Mutating a minibinder against endoribonuclease L-PSP

The chemical problem at this site on endoribonuclease L-PSP is how to cover a surface made largely of loops, where nonpolar side chains lie among polar groups and exposed backbone. A binder has to bury the greasy parts without leaving the polar ones short of partners. The binder here is a helical miniprotein of 63 residues.

Target sequence: MPEIEVIAPHPTIPIASAVQYGDTLYVSGQLGFGADGKLVSGDCYAQSVQTLKNIRAILEKAGTSMDKVLKCTVFLANIADFPLMNRAYAAAFGTHRPARSAFQVANLPVAGGLVEIECVAAIKNAGRL

Starting binder sequence: ESRAEKLRRMLRALFKGGQISKDQFEELISMLERGESVDKVMRRLADFPENPYVYFNVYIKLN

The two are predicted to dock like this:
Amino acid sequence: MPEIEVIAPHPTIPIASAVQYGDTLYVSGQLGFGADGKLVSGDCYAQSVQTLKNIRAILEKAGTSMDKVLKCTVFLANIADFPLMNRAYAAAFGTHRPARSAFQVANLPVAGGLVEIECVAAIKNAGRL
Amino acid sequence: ESRAEKLRRMLRALFKGGQISKDQFEELISMLERGESVDKVMRRLADFPENPYVYFNVYIKLN
């Protein structure tokens, strides 16, 4: 049976960057935080670019890649920003086509957050044994 | 570049970005300077920023 592997758990808040079960990786929703720990300045496009960079870093750390993403869920502060998000999303995935849901939420969990994206990805054998 | 030097550089960026206070930054740097493990400093860092994403970004880039 596959084991649950927790990747980068937070020591006190009950969340991890990702969780692997068998050949599947579940990536926690990411927001557009840059290296200085602030949301990047700009609009939903700028925050979406950074959000997808943060997802890519988690996928690569876990041993998978953007072209293995199976499903994305996109949470928008304002549905009018969908085209800005989609431009960043299309650039980040190139020719790859994950399954996707996208919709507006009442609030995001960070002040000034315009977008949050979670994903599920395929991952090789790392959890088997 | 050692993990400790990498962490020092990232802590400096967090301080400049206002994610940790001057006192918090100095505490974490002091831990590194007296030879405390990177893992211990990371555990202490986790106590300071209110959102977990700051901690995750440092953790992912450090490892």

All structures and effects described here are computed, with each predicted complex judged at its interface, and none is measured. Mutations are always in the binder, and the residues they are said to touch belong to the target. Each design is compared with the parent, the best design up to that point, and its mutations are kept only if it improves on that parent.

The first design mutates glutamine 19 to valine, in a loop, and phenylalanine 56 to leucine, in helix 4. The starting binder has no reliable placement on the target, so neither old residue has known contacts. Predicted affinity rises sharply, and this design becomes the parent. Val19 rests on the target's Gly37 and Leu56 on its His10. Compact aliphatic side chains may fit these spots better, though the gain belongs to the pair.

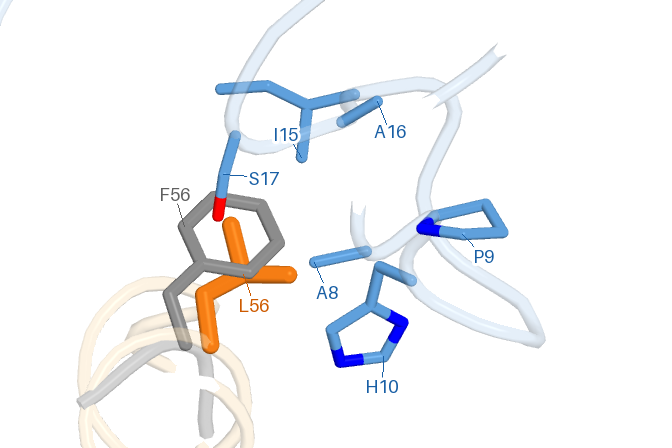
Phenylalanine 56 to leucine near the target's His10, Ile15 and Ala16, with the old side chain gray, the new one orange and target residues blue. Only one of the repeated predictions is pictured each time, with dashes for its possible hydrogen bonds; the discussion ignores those that don't recur across predictions.

Next come alanine 13 to methionine, in helix 1, and tyrosine 53 to leucine, in helix 4. Ala13 grazes the target's Ala35 and Asp36, while Tyr53 lies against Leu31 and Phe33 and hydrogen bonds to the Gly29 backbone. Predicted binding is weaker. Met13 packs more fully on Ala35 and Asp36, but Leu53 keeps only Phe33, and the binder's Ile60 leaves the target's Ala57 and Ile58. The losses may outweigh the added packing in this setting.

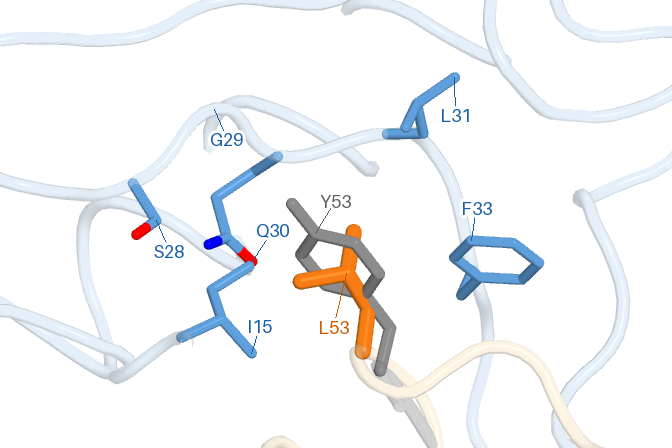
Tyrosine 53 to leucine beside the target's Gly29, Leu31 and Phe33.

The same two mutations are then joined by tyrosine 59 to glutamate and lysine 61 to alanine, both in helix 4. In the parent, Tyr59 leans on the target's Ala8, and the binder's Lys61 brushes Gly34 and Ala35. Predicted affinity rises, and all four mutations pass into the new parent. Leu53 meets Gln30 and Phe33, Glu59 keeps Ala8, and Ala61 has no lasting contact. The binder's Val54 also gains the target's Phe33 and Gly37, and Leu56 gains Ala16. The mutations at 59 and 61 are all that separate this design from the preceding one, so one or both make the difference, perhaps by letting the helix seat better.

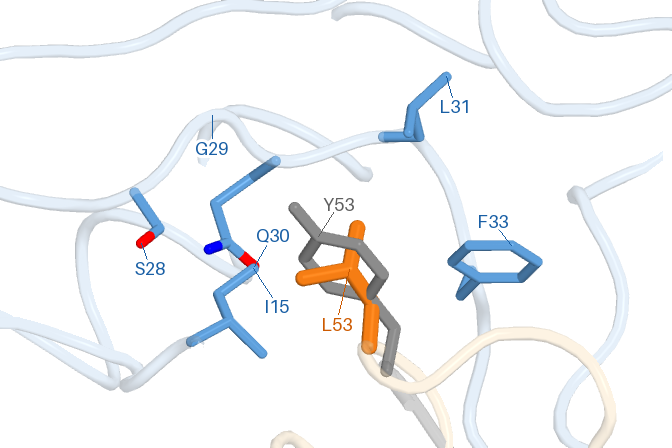
Tyrosine 53 to leucine among the target's Gln30, Leu31 and Phe33.

Arginine 43 to phenylalanine, in helix 3, is paired with leucine 56 to phenylalanine. Arg43 lies on the target's Pro11, and Leu56 sits against His10, Ile15 and Ala16. Predicted affinity falls. Both rings keep these contacts and Phe56 adds Ser17, but the binder's Glu59 loses Ala8 and its Ile60 loses Ser17. The larger residue at 56 may be displacing its helical neighbors.

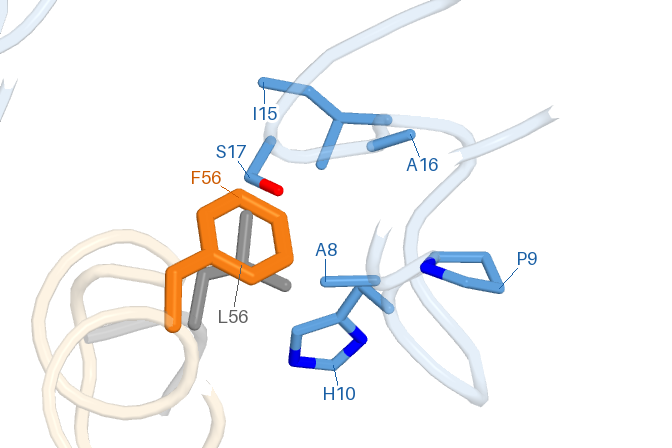
Leucine 56 to phenylalanine by the target's His10, Ile15, Ala16 and Ser17.

Another design combines methionine 13 to glycine, valine 19 to lysine, leucine 56 to asparagine and alanine 61 to lysine. Met13 covers the target's Ala35 and Asp36, Val19 covers Gly37, Leu56 lies by His10, and Ala61 is free. Predicted binding is much weaker, and the binder can no longer be placed with confidence. Several nonpolar contacts are altered at once, and glycine tends to loosen a helix, so no single cause stands out.

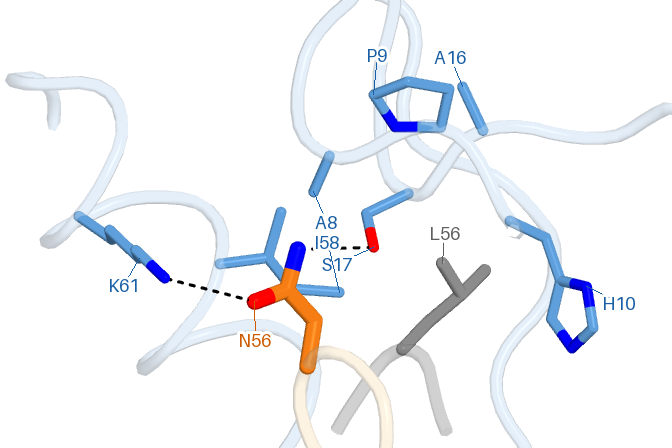
Leucine 56 to asparagine near the target's Ala8, His10 and Ala16.

Arginine 43 to alanine and leucine 56 to phenylalanine are tried with asparagine 57 to tyrosine and asparagine 63 to aspartate. The first two sites touch the target's Pro11 and the His10 patch. Asn57 skims Gln30, Phe33 and Asn54, and Asn63 skims the target's Lys61. Predicted affinity drops steeply, leaving no dependable pose. Adjacent aromatic rings could crowd the contact face of helix 4.

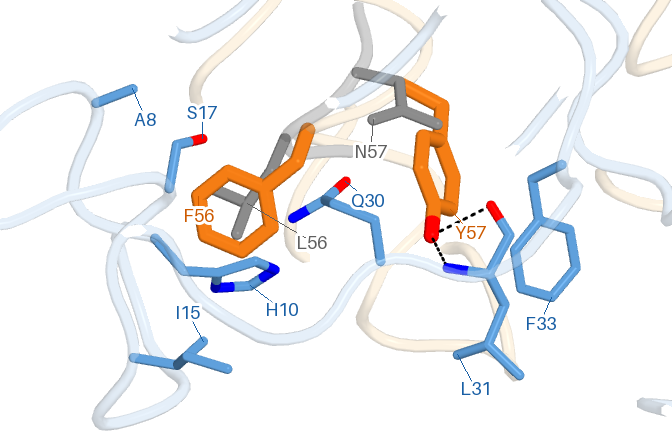
Leucine 56 to phenylalanine and asparagine 57 to tyrosine, with the target's His10, Ile15, Gln30 and Phe33.

The next pair is leucine 14 to tyrosine and isoleucine 60 to serine. Leu14 lightly touches the target's Ala35, Asp36 and Gly37, while Ile60 nestles among its Ala8, Ser17, Ala57, Ile58 and Lys61. Predicted binding is far weaker, and the placement becomes uncertain. Serine is probably too small and polar for that mostly nonpolar hollow, although the tyrosine could also be responsible.

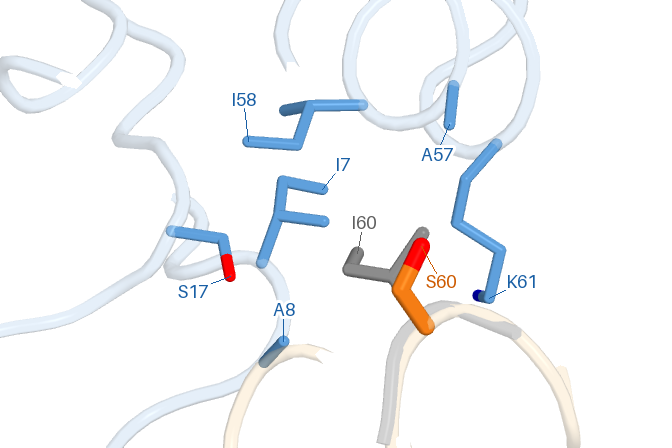
Isoleucine 60 to serine, laid onto the parent's pose, near the target's Ser17, Ala57, Ile58 and Lys61.

Glycine 17 to alanine comes with leucine 56 to asparagine, asparagine 57 to leucine and glutamate 59 to tyrosine. Gly17 just reaches the target's Asp36 and Lys38, and the other three face His10, Phe33 and Ala8, respectively. The result is a large fall in predicted affinity, with no settled pose. A polar amide at 56 may suit the Ile15 and Ala16 surface poorly, but it is only one candidate.

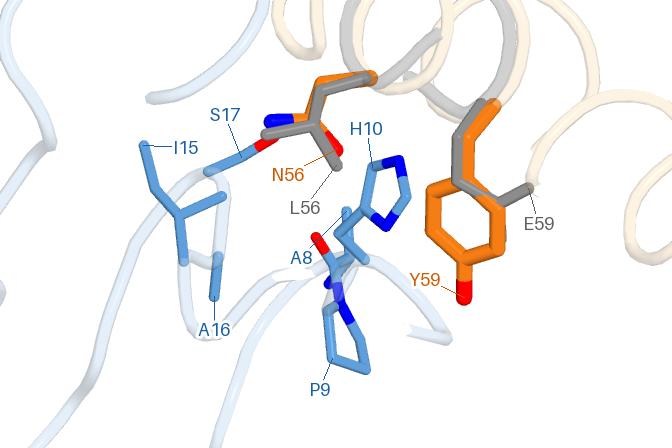
Leucine 56 to asparagine and glutamate 59 to tyrosine, overlaid on the parent's pose, by the target's Ala8, His10 and Ile15.

Valine 19 to asparagine and isoleucine 60 to leucine alter the residues on the target's Gly37 and in the hollow by its Ile58. Predicted binding is much weaker. Asn19 hydrogen bonds to the backbone of Asp36 and Gly37, Leu60 loses Ala8 and Ser17, and the binder's Leu53 loses Gln30. The new hydrogen bonds may not repay the cost of stripping water from an amide, or leucine may branch in the wrong place for the hollow.

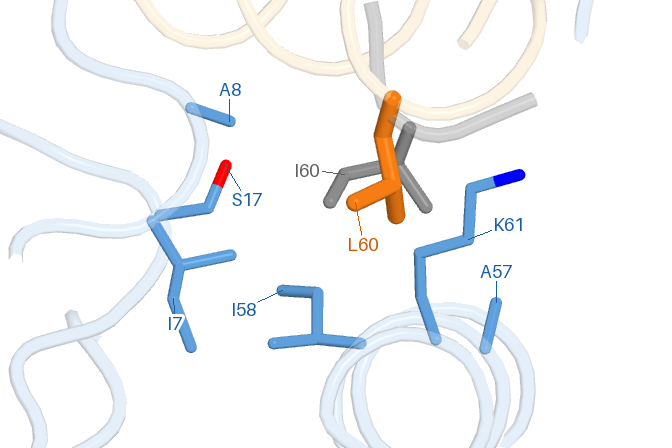
Isoleucine 60 to leucine among the target's Ala8, Ser17, Ala57 and Ile58.

In leucine 14 to isoleucine with tyrosine 55 to methionine, the first site lies at the edge of the target's Asp36 loop and the second rests on His10 and Pro11. Predicted affinity falls heavily, and no convincing pose remains. A flat ring suits histidine and proline surfaces, which flexible methionine may cover less well. Isoleucine could also disturb helix 1.

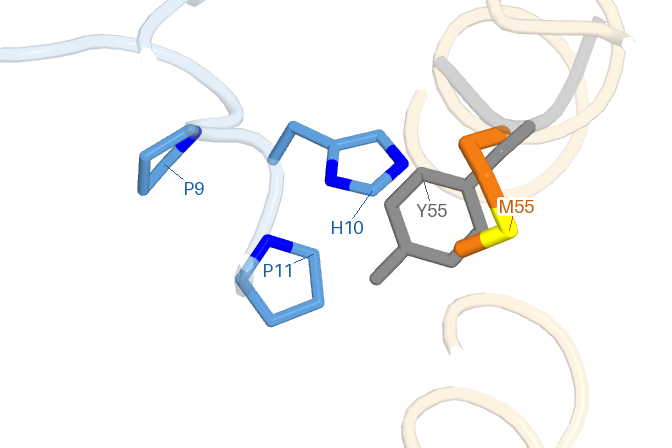
Tyrosine 55 to methionine, superimposed on the parent's pose, beside the target's Pro9, His10 and Pro11.

A further design makes arginine 12 to glutamate, leucine 53 to tyrosine, leucine 56 to asparagine and glutamate 59 to tyrosine. Arg12 has no regular partner, Leu53 touches the target's Gln30 and Phe33, Leu56 covers the His10 patch, and Glu59 touches Ala8. Predicted binding is weaker. Tyr53 spreads over Leu31, Phe33 and Val110, and Tyr59 keeps Ala8, but Asn56 only grazes its surroundings and the binder's Asn51 leaves Phe33. Looser packing at 56 is a plausible cost.

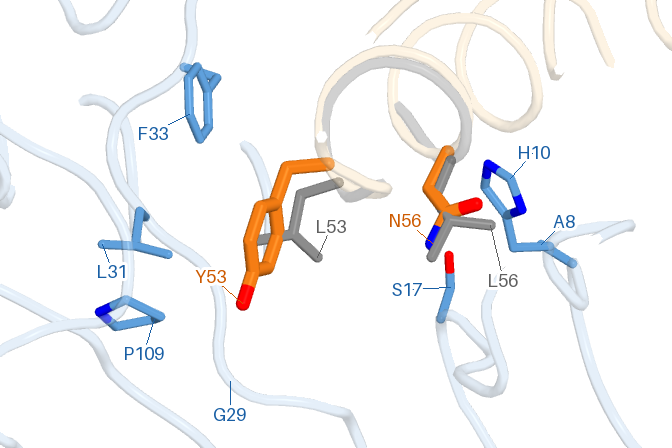
Leucine 53 to tyrosine and leucine 56 to asparagine, near the target's His10, Leu31 and Phe33.

Leucine 14 to asparagine is combined with asparagine 51 to aspartate. Leu14 has only glancing contacts around the target's Asp36, and Asn51, in a loop, lies against Phe33. Predicted affinity plunges, and the pose is no longer trustworthy. A carboxylate may be costly beside the phenyl ring, or the leucine may help hold the binder's own fold together.

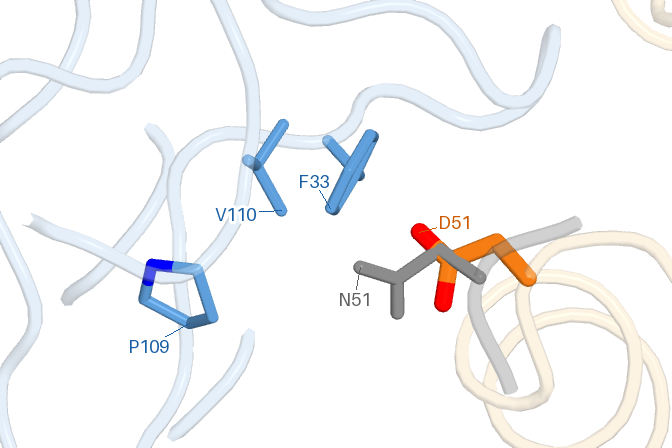
Asparagine 51 to aspartate by the target's Phe33, Pro109 and Val110.

Asparagine 57 to histidine and glutamate 59 to asparagine change a light contact with the target's Gln30, Phe33 and Asn54, and the contact with Ala8. Predicted binding is far weaker, with no reliable placement. These modest contacts do not explain so large an effect.

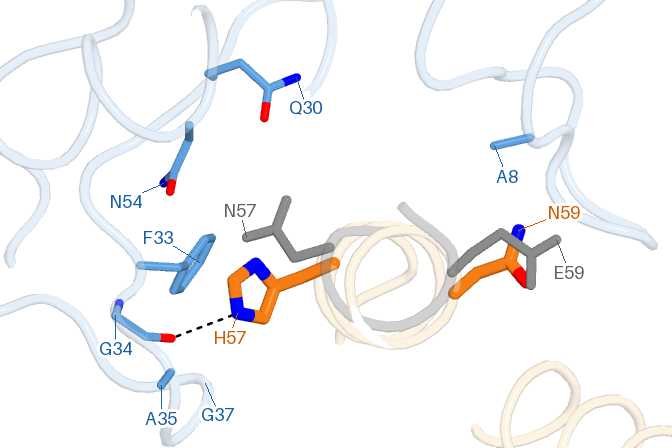
Asparagine 57 to histidine and glutamate 59 to asparagine, with the target's Ala8, Gln30, Phe33 and Asn54.

Leucine 53 to methionine and leucine 56 to tyrosine follow, at the residues facing the target's Gln30 and Phe33 and its His10, Ile15 and Ala16. Predicted affinity falls a long way, and the docking becomes doubtful. As with phenylalanine, an aromatic ring may be too bulky at 56, though the methionine is not tested alone.

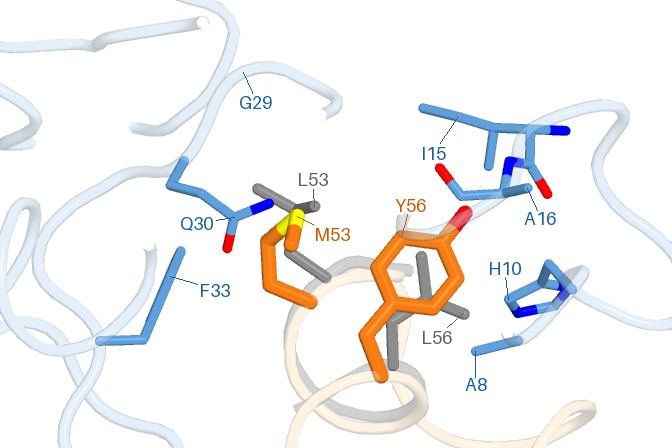
Leucine 56 to tyrosine and leucine 53 to methionine, near the target's His10, Ile15, Gln30 and Phe33.

Methionine 10 to arginine, in helix 1, and proline 49 to valine, in a loop, replace residues with no consistent target contact. Predicted binding is stronger, and this design takes over as parent. Arg10 reaches the target's Ala35, Val49 stays clear, and the binder's Leu56 trades Ile15 for Ala8. The gain could come from arginine's long side chain extending the interface, or from the altered loop adjusting helix 4.

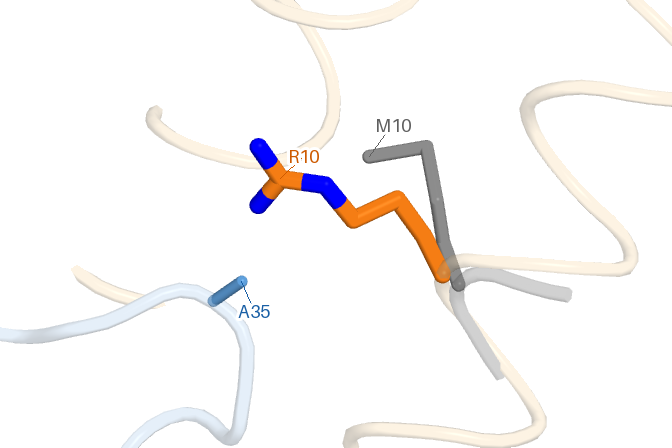
Methionine 10 to arginine beside the target's Ala35.

On this parent, glutamate 50 to threonine is paired with valine 54 to isoleucine. Glu50 brushes the target's Ile13, and Val54 sits on Phe33 and Gly37. Predicted affinity falls. Both new residues keep those contacts, but the binder's Leu53 loses Gln30. Isoleucine's extra carbon may be unwelcome in a close fit, though the contacts give little to go on.

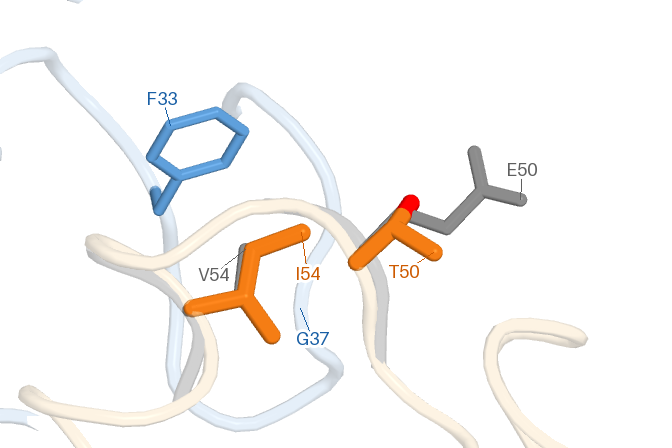
Valine 54 to isoleucine at the target's Phe33 and Gly37, in the design that also has glutamate 50 to threonine.

Phenylalanine 15 to arginine accompanies isoleucine 60 to valine. Phe15 makes no steady contact, while Ile60 touches the target's Ser17, Ala57, Ile58 and Lys61. Predicted affinity is essentially unchanged, so the parent stays. Arg15 remains off the interface, and Val60 gives up Ser17 but keeps the rest. The binder's Pro52, Leu53 and Leu56 also shed contacts, with no evident net cost.

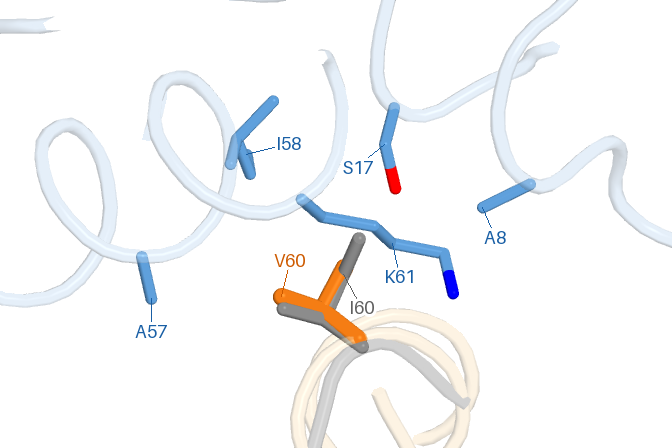
Isoleucine 60 to valine near the target's Ser17, Ala57, Ile58 and Lys61.

Isoleucine 60 to valine, in that same hollow, is also tried with glutamate 26 to aspartate, a helix 2 site away from the target. Predicted binding holds about level, and neither mutation is kept. Val60 again retains the target's Ala57, Ile58 and Lys61. This suggests that the Ser17 contact is dispensable, and that the branching near the backbone shared by valine and isoleucine matters more than length.

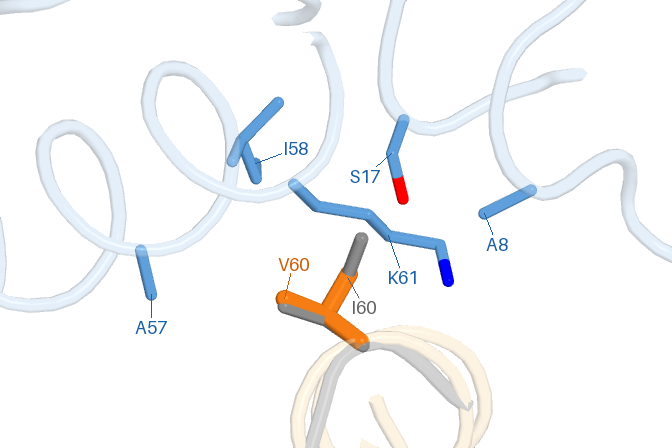
Isoleucine 60 to valine, with the target's Ala8, Ser17, Ala57 and Ile58.

Asparagine 51 to arginine and leucine 53 to arginine change two residues on the target's Phe33, the second of which also touches Gln30. Predicted binding is weaker. Arg51 adds Val110, and Arg53 forms a hydrogen bond to the Gly29 backbone and a salt bridge with Glu116. Meanwhile the binder's Pro52 loses Ile15 and its Leu56 loses Ala8. The polar gains may not cover the cost of partly burying two charges beside an aromatic ring.

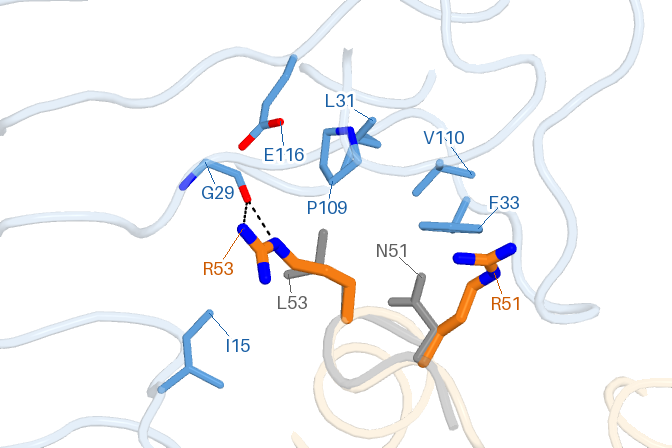
Leucine 53 to arginine and asparagine 51 to arginine, among the target's Gly29, Phe33, Val110 and Glu116.

The best design overall is the one that introduces methionine 10 to arginine and proline 49 to valine. It also carries Met13, Val19, Leu53, Leu56, Glu59 and Ala61 from earlier parents. Its predicted binding is far stronger than that of the starting binder, and its interface is modelled with confidence.

Final binder sequence: ESRAEKLRRRLRMLFKGGVISKDQFEELISMLERGESVDKVMRRLADFVENPLVYLNVEIALN

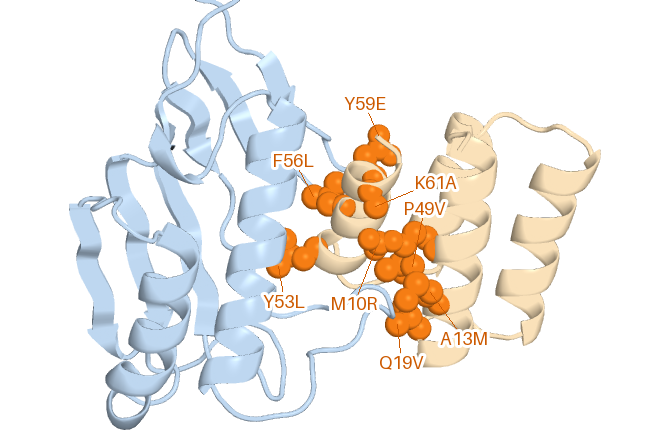
The final complex, with the target pale blue, the binder pale orange and side chains that differ from the start as orange spheres.

The predictions favor a largely nonpolar, closely fitted face on the binder's helix 4. They favor leucine at 56 against the target's Ala8, His10 and Ala16, and isoleucine or valine at 60 against its Ala57, Ile58 and Lys61. The target's Phe33 is covered by the binder's Asn51, Leu53 and Val54, and its His10 and Pro11 region by Pro52 and Tyr55, with Arg43 and Ala46 alongside. At the edges, the binder's Arg10 and Met13 cover Ala35, Val19 covers Gly37, and Glu59 with Ala61 is preferred to the original tyrosine and lysine.

The predictions disfavor designs with aromatic or polar residues at 56, serine or leucine at 60, polar residues at 19, or charges beside the target's Phe33. Designs that replace the binder's Leu14 or Asn57 also fare badly, despite the light contacts at those positions. Because every design changes several residues, these preferences are inferences, but new hydrogen bonds and a salt bridge do not lift predicted affinity in the designs that gain them at the expense of packing.